# Edits to a minibinder against holo-[acyl-carrier-protein] synthase

The target is holo-[acyl-carrier-protein] synthase from Ectothiorhodospiraceae; the sequence shown may be one domain of it.

Target sequence: MIIGVGTDLVEIGRMERMLARHGERALDRLLHPSERQECPQAPDRAARFLARRFAAKEAAAKALGTGIAGGIRFTDLQVDHDDKGRPLLQLHGEARNRARQLGVSAYHLSISDEQTHALAFVVLTASDPDSH

Starting minibinder: MTFEEQIREAVREAVRRGNTRLSLIFRPSSDDEDGTVSLEEIKEAEQAIKEDPTGAFIDYEEYDGLYTVTVFIDPDKVNQ

Here is the predicted structure of the unmutated complex.
Amino acid sequence: MIIGVGTDLVEIGRMERMLARHGERALDRLLHPSERQECPQAPDRAARFLARRFAAKEAAAKALGTGIAGGIRFTDLQVDHDDKGRPLLQLHGEARNRARQLGVSAYHLSISDEQTHALAFVVLTASDPDSH
Amino acid sequence: MTFEEQIREAVREAVRRGNTRLSLIFRPSSDDEDGTVSLEEIKEAEQAIKEDPTGAFIDYEEYDGLYTVTVFIDPDKVNQ
């Protein structure tokens, strides 16, 4: 059963400008520590990396129905990878609490990017509870 | 109320609610002061807010003739 759906489109140039204005503060505010370890040092690659993460986090927050609000932090919406290197969503803190309240049992994340934009799509599902 | 004062009040409210991001949309300056802002006012507020104890910083973008002003608050400074 689909509990929530979210999508977000992020201009990579916006992330370039944000990094140019704010540097490590932007990374600290927007990335989980494990994602920060993965962030490329080269500015153009860092901007693309951040755009993918920012889109994924915004999409996840939209799927939860809250946006980045109600105690949900960007760092609570981690992009990780499975054993085949595919991106997957990990929820922490208040984001995880909200997902539990909604009965979410699985998170589905897809990220795509091209020269100028990154797009993320999140679907939150529950095990089909018969008779619910 | 000046743009900077509006932003500082919005930041205080966001901190009280435990929010780490807020976004506000403004029209460019015109004869109508309410809901408008100039780029100069945004840049002045960006400078001023860097001193805010909440660790806040402002990012801004112009899209479709409007300014989107986003404030990112240090998660360690909110009530959640």
């Amino acid at each position: 059963m689909i509990i929530g759906v979210g999508t977000d489109l992020v201009e990579i140039g916006r992330m370039e400008r944000m990094l140019a204005r704010h540097g490590e503060r932007a990374l600290d505010r927007l990335l989980h520590p494990s994602e920060r370890q993965e962030c490329p040092q080269a500015p153009d690659r860092a901007a693309r990396f951040l755009a993918r993460r920012f889109a994924a986090k915004e999409a996840a927050a939209k799927a939860l129905g809250t946006g980045i609000a109600g105690g949900i932090r960007f760092t609570d919406l981690q992009v990780d990878h499975d054993d085949k290197g595919r991106p997957l969503l990990q929820l922490h803190g208040e984001a995880r609490n909200r997902a539990r309240q909604l009965g979410v049992s699985a998170y589905h994340l897809s990220i795509s990017d091209e020269q100028t934009h990154a797009l993320a799509f999140v679907v939150l599902t529950a095990s089909d509870p018969d008779s619910h | 109320m000046t743009f900077e004062e509006q932003i500082r009040e919005a930041v205080r409210e966001a901190v009280r609610r435990g929010n780490t991001r807020l976004s506000l949309i403004f029209r460019p300056s015109s004869d109508d002061e309410d809901g408008t802002v100039s780029l100069e006012e945004i840049k002045e507020a960006e400078q001023a807010i860097k001193e805010d104890p909440t660790g806040a910083f402002i990012d801004y973008e112009e899209y479709d003739g409007l300014y989107t002003v986003t404030v990112f608050i240090d998660p360690d400074k909110v009530n959640q």

Every structure and every change in binding described here was computed, not measured in a laboratory.

## E46S

The starting design served as the first working design, meaning the best so far. Its Glu46, on the second helix, packed against the target's His22. This edit replaced it with the smaller, uncharged serine.

Scoring E46S suggested better binding to the target, so the edit was kept. Ser46 made only slight contact with His22, which means the predicted gain came with less contact, not more. The contacts do not explain it.

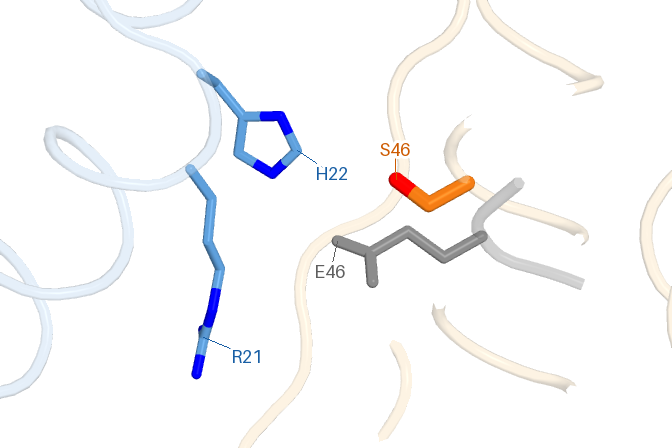
Close-up of E46S, with the old side chain gray, the new one orange, and the target's Arg21 and His22 blue. Dashes in these pictures mark polar contacts in a single prediction; a bond that most other predictions lack is treated as absent in the text.

## D59M, Y60A, E61Q

These three neighbors sat on the binder's second strand. Asp59 packed on the target's Met18 and His22, hydrogen-bonded to His22 and formed a salt bridge with Arg21. Tyr60 packed on the target's Arg21 and also held it through a backbone hydrogen bond. Glu61 packed on Arg14 and formed salt bridges with Arg17 and Arg21, despite lying near the target's acidic Glu11.

After D59M, Y60A and E61Q, the binder was predicted to bind far more loosely, and the working design stayed as it was. The model could not place this variant reliably, so its new contacts cannot be read. Removing two negative charges that faced arginines probably hurt, but the three edits cannot be separated.

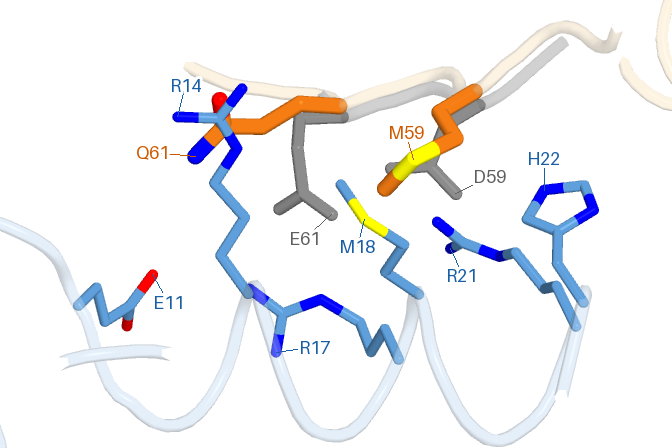
Close-up of E61Q and D59M, the variant laid onto the earlier design's pose, with the target's Glu11, Arg14, Arg17, Met18, Arg21 and His22.

## T20D

Thr20, in a loop, only brushed the target's Ile68 and Ile72. The edit put an acid there.

The consequence of T20D for complex formation was a predicted loss, and threonine was retained. Yet Asp20 packed on the target's Arg73 and Phe74, and its side chain hydrogen-bonded to the backbone of Phe74. Elsewhere, the binder's Phe72 lost a backbone hydrogen bond to Arg29, and the binder's Arg21 came near the target's like-charged Arg14. Overall, these contacts do not settle why the variant fared worse.

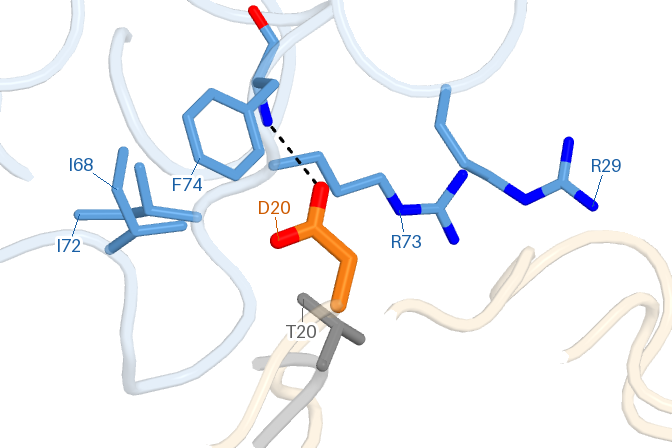
Close-up of T20D, with the target's Arg29, Ile68, Ile72, Arg73 and Phe74.

## R17K

Arg17, on the first helix, had no steady contact with the target. The edit exchanged one positively charged side chain for another.

Scoring R17K suggested essentially unchanged binding, and the working design was left alone. Lys17 came only lightly near the target's Gly70. Keeping the charge at a position with so little contact plausibly explains the small effect.

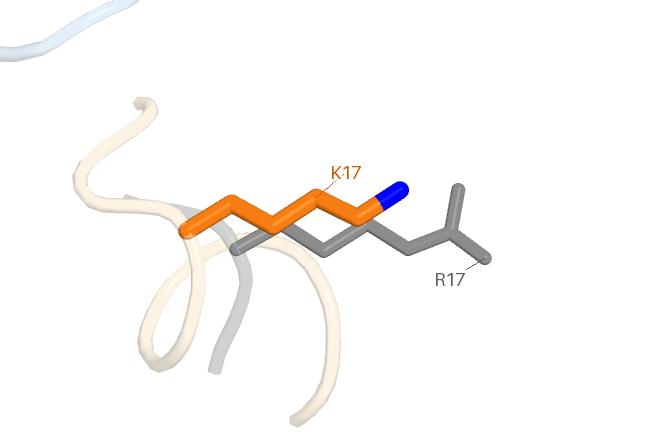
Close-up of R17K; no target residue is close enough to be drawn.

## R21V, P75W

The binder's Arg21, on the first strand, formed a salt bridge with the target's Glu58 and packed on Ile68 and Phe74. Pro75, in a loop, packed on Arg73. This variant changed both.

After R21V and P75W, the binder was predicted to bind much more loosely, so neither edit was adopted. No trustworthy pose emerged. Valine cannot form the salt bridge to Glu58, which is a likely part of the problem, but the tryptophan may have contributed too.

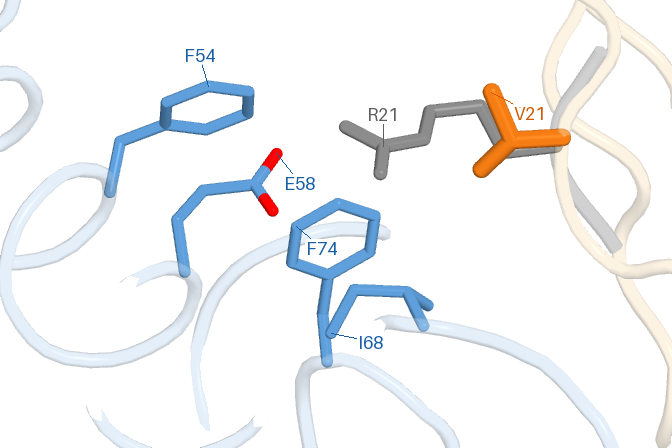
Close-up of R21V, the variant laid onto the earlier design's pose, with the target's Phe54, Glu58, Ile68 and Phe74.

## R17K, T20D, I58L

Two earlier edits returned, joined by a third. Arg17 still had no steady contact, and Thr20 still touched Ile68 and Ile72 only lightly. Ile58, on the second strand, gave a backbone hydrogen bond to the target's His22.

The consequence of the trio for complex formation was a predicted gain, and all three edits entered the working design. Asp20 again packed on Arg73 and Phe74 and bonded to the backbone of Phe74, while Leu58 kept the backbone bond to His22. Asn19 and Lys50 gained side-chain hydrogen bonds to the backbones of the target's Gly71 and Arg21. Some backbone bonds were lost, including those from Gly55 to Arg25 and from Phe72 to Arg29. Since neither R17K nor T20D had helped alone, the gain presumably depended on I58L or on the combination; which of these is unresolved.

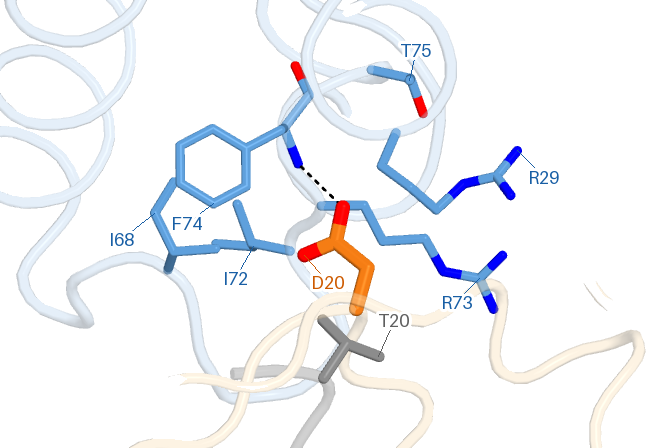
Close-up of T20D, with the target's Arg29, Ile68, Ile72, Arg73, Phe74 and Thr75.

## D20L, G55Y

Asp20 now packed on the target's Arg73 and Phe74 and bonded to the backbone of Phe74. Gly55, in another loop, made a backbone hydrogen bond to Arg29. The edits brought in a greasy leucine and a bulky tyrosine.

Scoring D20L with G55Y suggested far poorer binding to the target, and the working design kept Asp20 and Gly55. Leu20 packed on Gly71 and paired with Ile68 through the backbone, while Tyr55 found no steady contact. Nearby, Asn19 lost its packing on Ala69 and its bond to the backbone of Gly70. Leucine has no polar group to replace the aspartate's side-chain hydrogen bond, which may be one cause, though G55Y clouds the picture.

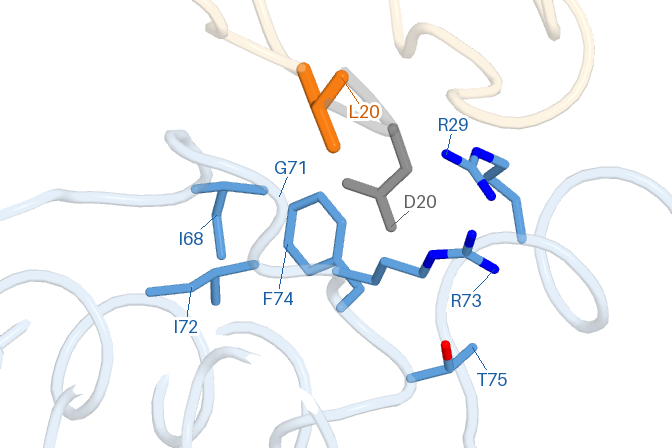
Close-up of D20L, with the target's Arg29, Ile68, Gly71, Ile72, Arg73, Phe74 and Thr75.

## K17M, N19D, Y60L

Lys17 lay lightly near the target's Gly70 and Gly71. Asn19 packed on Ala69, and its side chain hydrogen-bonded to the backbones of both glycines. Tyr60 packed on the target's Arg21 and bonded to it through both side chain and backbone.

After K17M, N19D and Y60L, the binder was predicted to bind far more loosely, and the edits were dropped. The predicted complex was too uncertain to interpret. Leucine could not replace tyrosine's side-chain hydrogen bond, a plausible contributor, but nothing here isolates it.

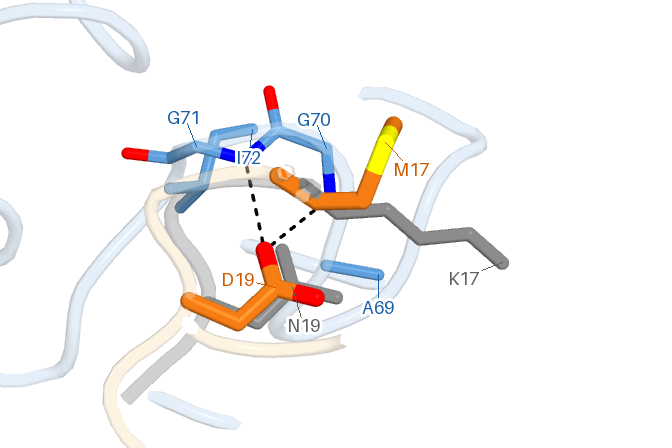
Close-up of N19D and K17M, with the target's Ala69, Gly70, Gly71 and Ile72.

## A48K, I73M

Ala48, on the second helix, had no steady contact with the target. Ile73, in a loop, lay only lightly against Arg29.

The consequence of A48K and I73M for complex formation was a predicted gain, and both joined the working design. Lys48 still made no steady contact, and Met73 touched Arg29 as lightly as isoleucine had. The contacts do not show where the improvement came from, or which edit supplied it.

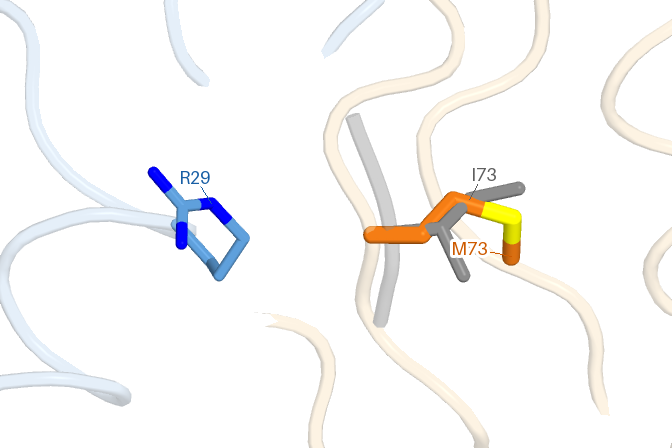
Close-up of I73M, with the target's Arg29.

## E13K, S23R, R27I

Glu13 on the first helix, Ser23 on the first strand and Arg27 in a loop all lacked steady contact with the target. The edits altered charge at all three places.

Scoring this trio suggested poorer binding, so the working design was unchanged. None of the new side chains made steady contact either, and the interface offers no explanation.

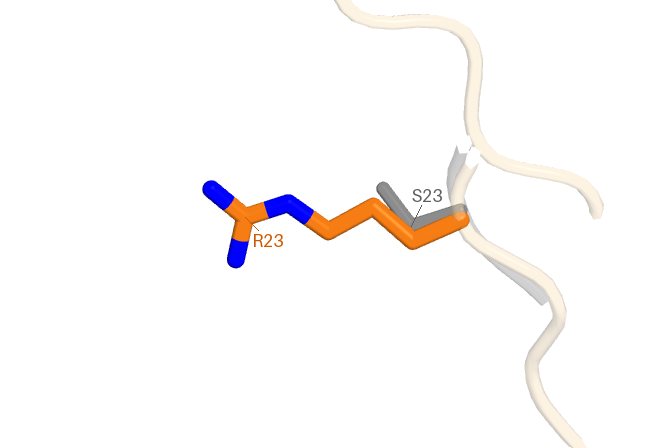
Close-up of S23R; no target residue is close enough to be drawn.

## R21V

This variant tested R21V by itself. As before, the binder's Arg21 held the target's Glu58 in a salt bridge and packed on Ile68 and Phe74.

After R21V, the binder was predicted to bind more loosely, and arginine stayed. Val21 still packed on Ile68 and Phe74, but the salt bridge was gone. With no other edit involved, the lost charge pairing is the likeliest reason.

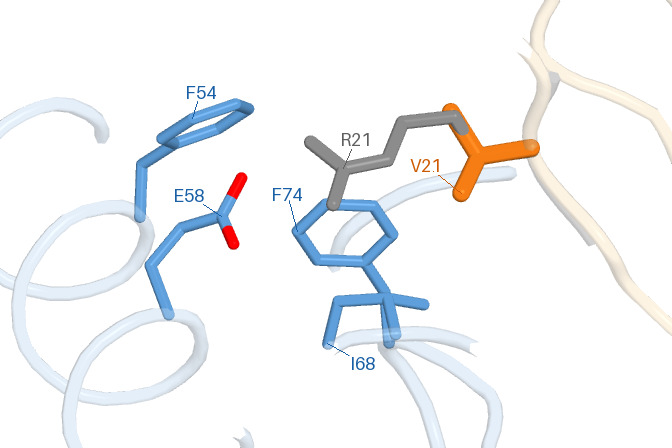
Close-up of R21V, with the target's Phe54, Glu58, Ile68 and Phe74.

## F57Y, L58N, F72Q

Phe57 packed across the target's Met18, His22, Arg25, Ala26 and Arg29. Leu58 offered its backbone bond to His22. Phe72, on the third strand, packed on Met18, Arg29, Leu30, Phe54 and Phe74.

The consequence of these edits for complex formation was a large predicted loss, and none was retained. Again, the model settled on no dependable pose. Polar glutamine probably suits the greasy surroundings of Phe72 poorly, though the other two edits may share the blame.

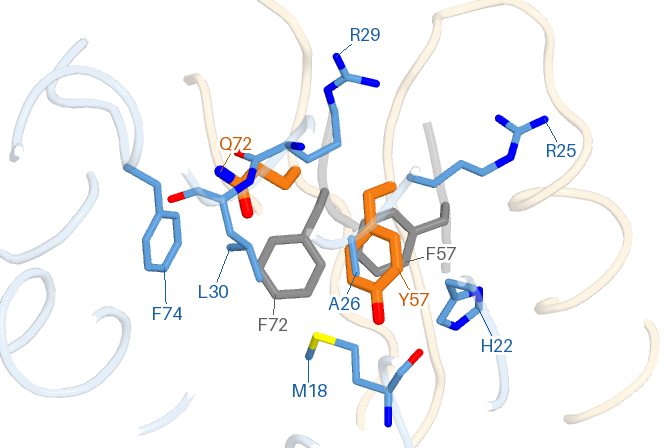
Close-up of F72Q and F57Y, the variant laid onto the earlier design's pose, with the target's Met18, His22, Arg25, Ala26, Arg29, Leu30 and Phe74.

## E41D

Glu41, on the second helix, had no steady contact with the target. Aspartate is also acidic, but shorter.

Scoring E41D suggested about the same binding, and the working design kept glutamate. Asp41 made no steady contact either. A conserved charge away from the interface fits such a small effect.

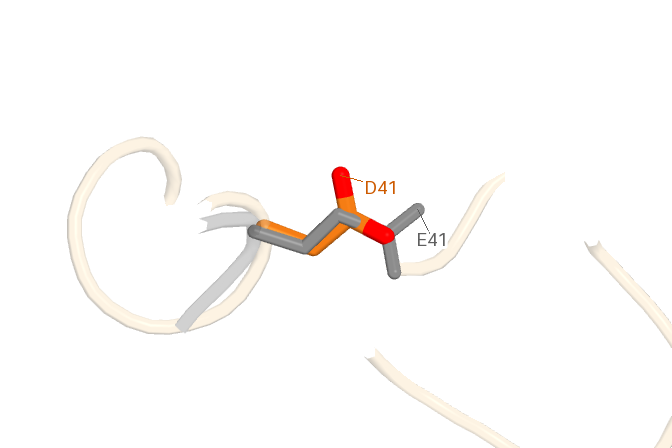
Close-up of E41D; no target residue is close enough to be drawn.

## N19T, R21F, D59T

Asn19 bonded to the backbones of the target's Gly70 and Gly71, the binder's Arg21 paired with Glu58, and Asp59 paired with the target's Arg21. All three were replaced together.

After N19T, R21F and D59T, the binder was predicted to bind far more loosely, and the edits were set aside. The variant's placement was unreliable. Losing two salt bridges of opposite polarity is a reasonable suspect, but the share of each edit is unknown.

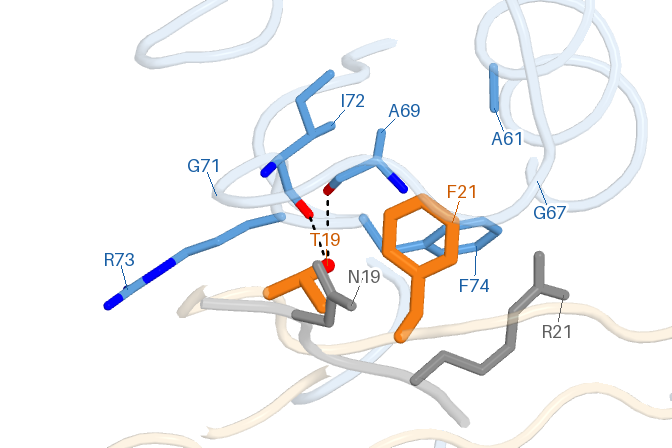
Close-up of R21F and N19T, with the target's Ala61, Gly67, Ala69, Gly71, Ile72, Arg73 and Phe74.

## R21F, F57M, E61Q

Here the binder's Arg21, with its salt bridge to Glu58, changed along with Phe57, which packed broadly around His22 and Arg25, and Glu61, which paired with the target's Arg17 and Arg21.

The consequence for complex formation was a large predicted loss, leaving the working design intact. No pose could be trusted. Both R21F and E61Q removed charges that had partners on the target, a likely cause that F57M prevents us from isolating.

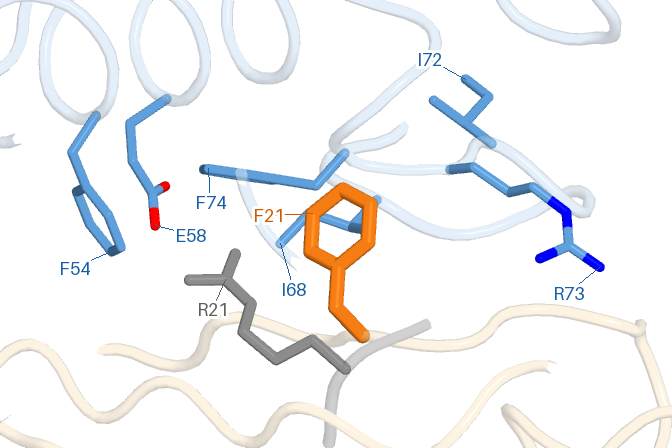
Close-up of R21F, with the target's Phe54, Glu58, Ile68, Ile72, Arg73 and Phe74.

## D74F

Asp74, in a loop, lay lightly against the target's Arg29 and Arg73. The edit replaced its negative charge with an aromatic ring.

Scoring D74F suggested far poorer binding, and aspartate remained. Phe74 of the binder actually packed on both arginines, but Asn19 lost its bond to the backbone of Gly71, and Asp20 shifted its packing from the target's Phe74 to Ile68. Losing a negative charge beside two positive ones probably outweighed the added contact.

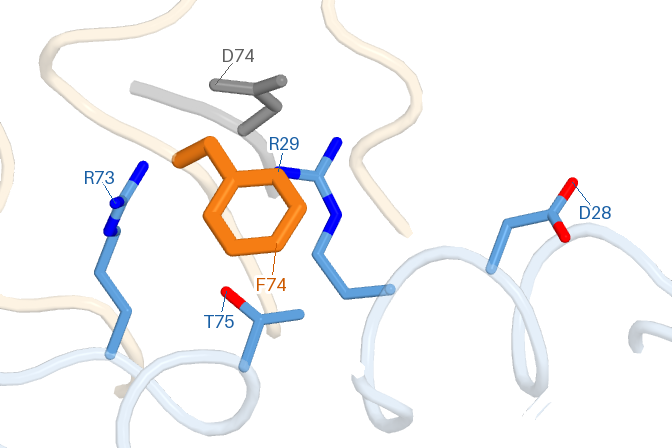
Close-up of D74F, with the target's Asp28, Arg29, Arg73 and Thr75.

## S23R, S30A

Ser23, on the first strand, and Ser30, in a loop, both lacked steady contact with the target.

After S23R and S30A, the binder was predicted to bind more loosely, so both serines stayed. Neither new residue made steady contact, though Lys50 lost its packing on the target's Arg25. That change alone does not establish the cause.

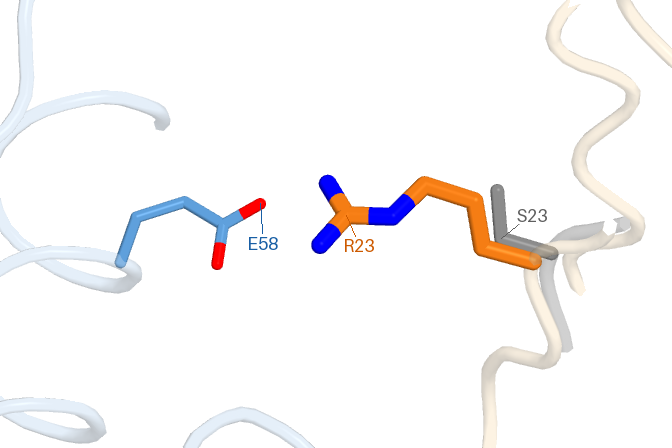
Close-up of S23R, with the target's Glu58.

## S30A, D52Q, T70S

S30A was tried again in new company. Ser30 and Thr70, the latter on the third strand, had no steady contact, while Asp52, in a loop, only grazed the target's Arg25.

The consequence of these edits for complex formation was a predicted gain, and all three were adopted. Gln52 touched Arg25 just as lightly, and the other two remained without contact. The binder's Arg21 moved near the target's like-charged Arg14, which would not be expected to help. The contacts leave the gain unexplained.

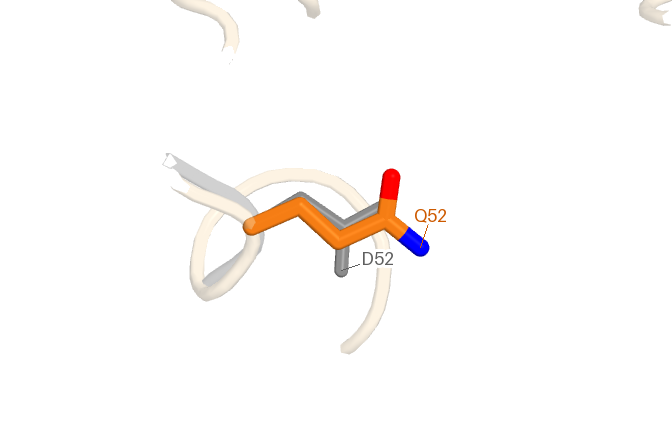
Close-up of D52Q; no target residue is close enough to be drawn.

## The final design

The working design at this point was the best overall, predicted to bind far better than the start. It carries R17K, T20D, S30A, E46S, A48K, D52Q, I58L, T70S and I73M.

Final minibinder: MTFEEQIREAVREAVRKGNDRLSLIFRPSADDEDGTVSLEEIKEASQKIKEQPTGAFLDYEEYDGLYTVSVFMDPDKVNQ

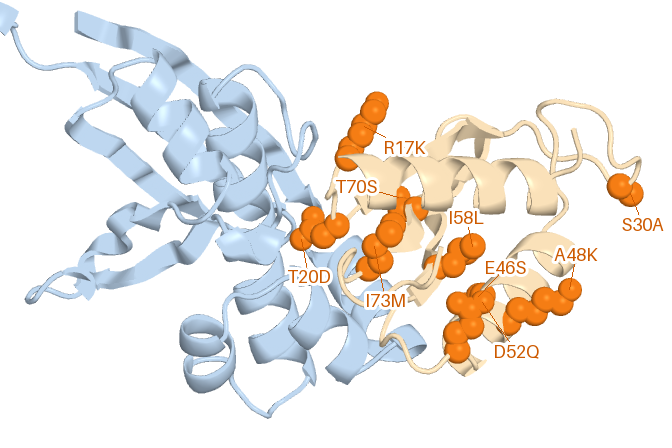
The whole final complex, with the target pale blue, the binder pale orange, and side chains that differ from the start shown as orange spheres.

## What this target wants from a binder

The predictions favor matching the target's charges. Position 21 of the binder wants arginine, facing Glu58: valine alone weakened predicted binding. Positions 59 and 61 appear to want acids, facing the target's Arg14, Arg17 and Arg21, although their replacements were tested only in groups. Asp74 also looks valuable near Arg29 and Arg73, since phenylalanine alone was much worse.

Between these charges, Phe57 and Phe72 supply broad aromatic packing, and Tyr60 combines packing with hydrogen bonding. Asn19 reaches the backbones of Gly70 and Gly71. Every replacement at these positions came in a losing group, so keeping them is prudent rather than proven. Asp20 is subtler: it lost alone in an early background, but was part of a later gain.

The predictions advise against trading paired charges for greasy or neutral side chains, and against S23R, which appeared in two losing groups. They also warn against counting contacts: D74F added packing and lost, while E46S gave up packing and gained. Positions 17 and 41 tolerated swaps that preserved charge. Several helpful edits touched the target lightly or not at all, and why they helped remains open.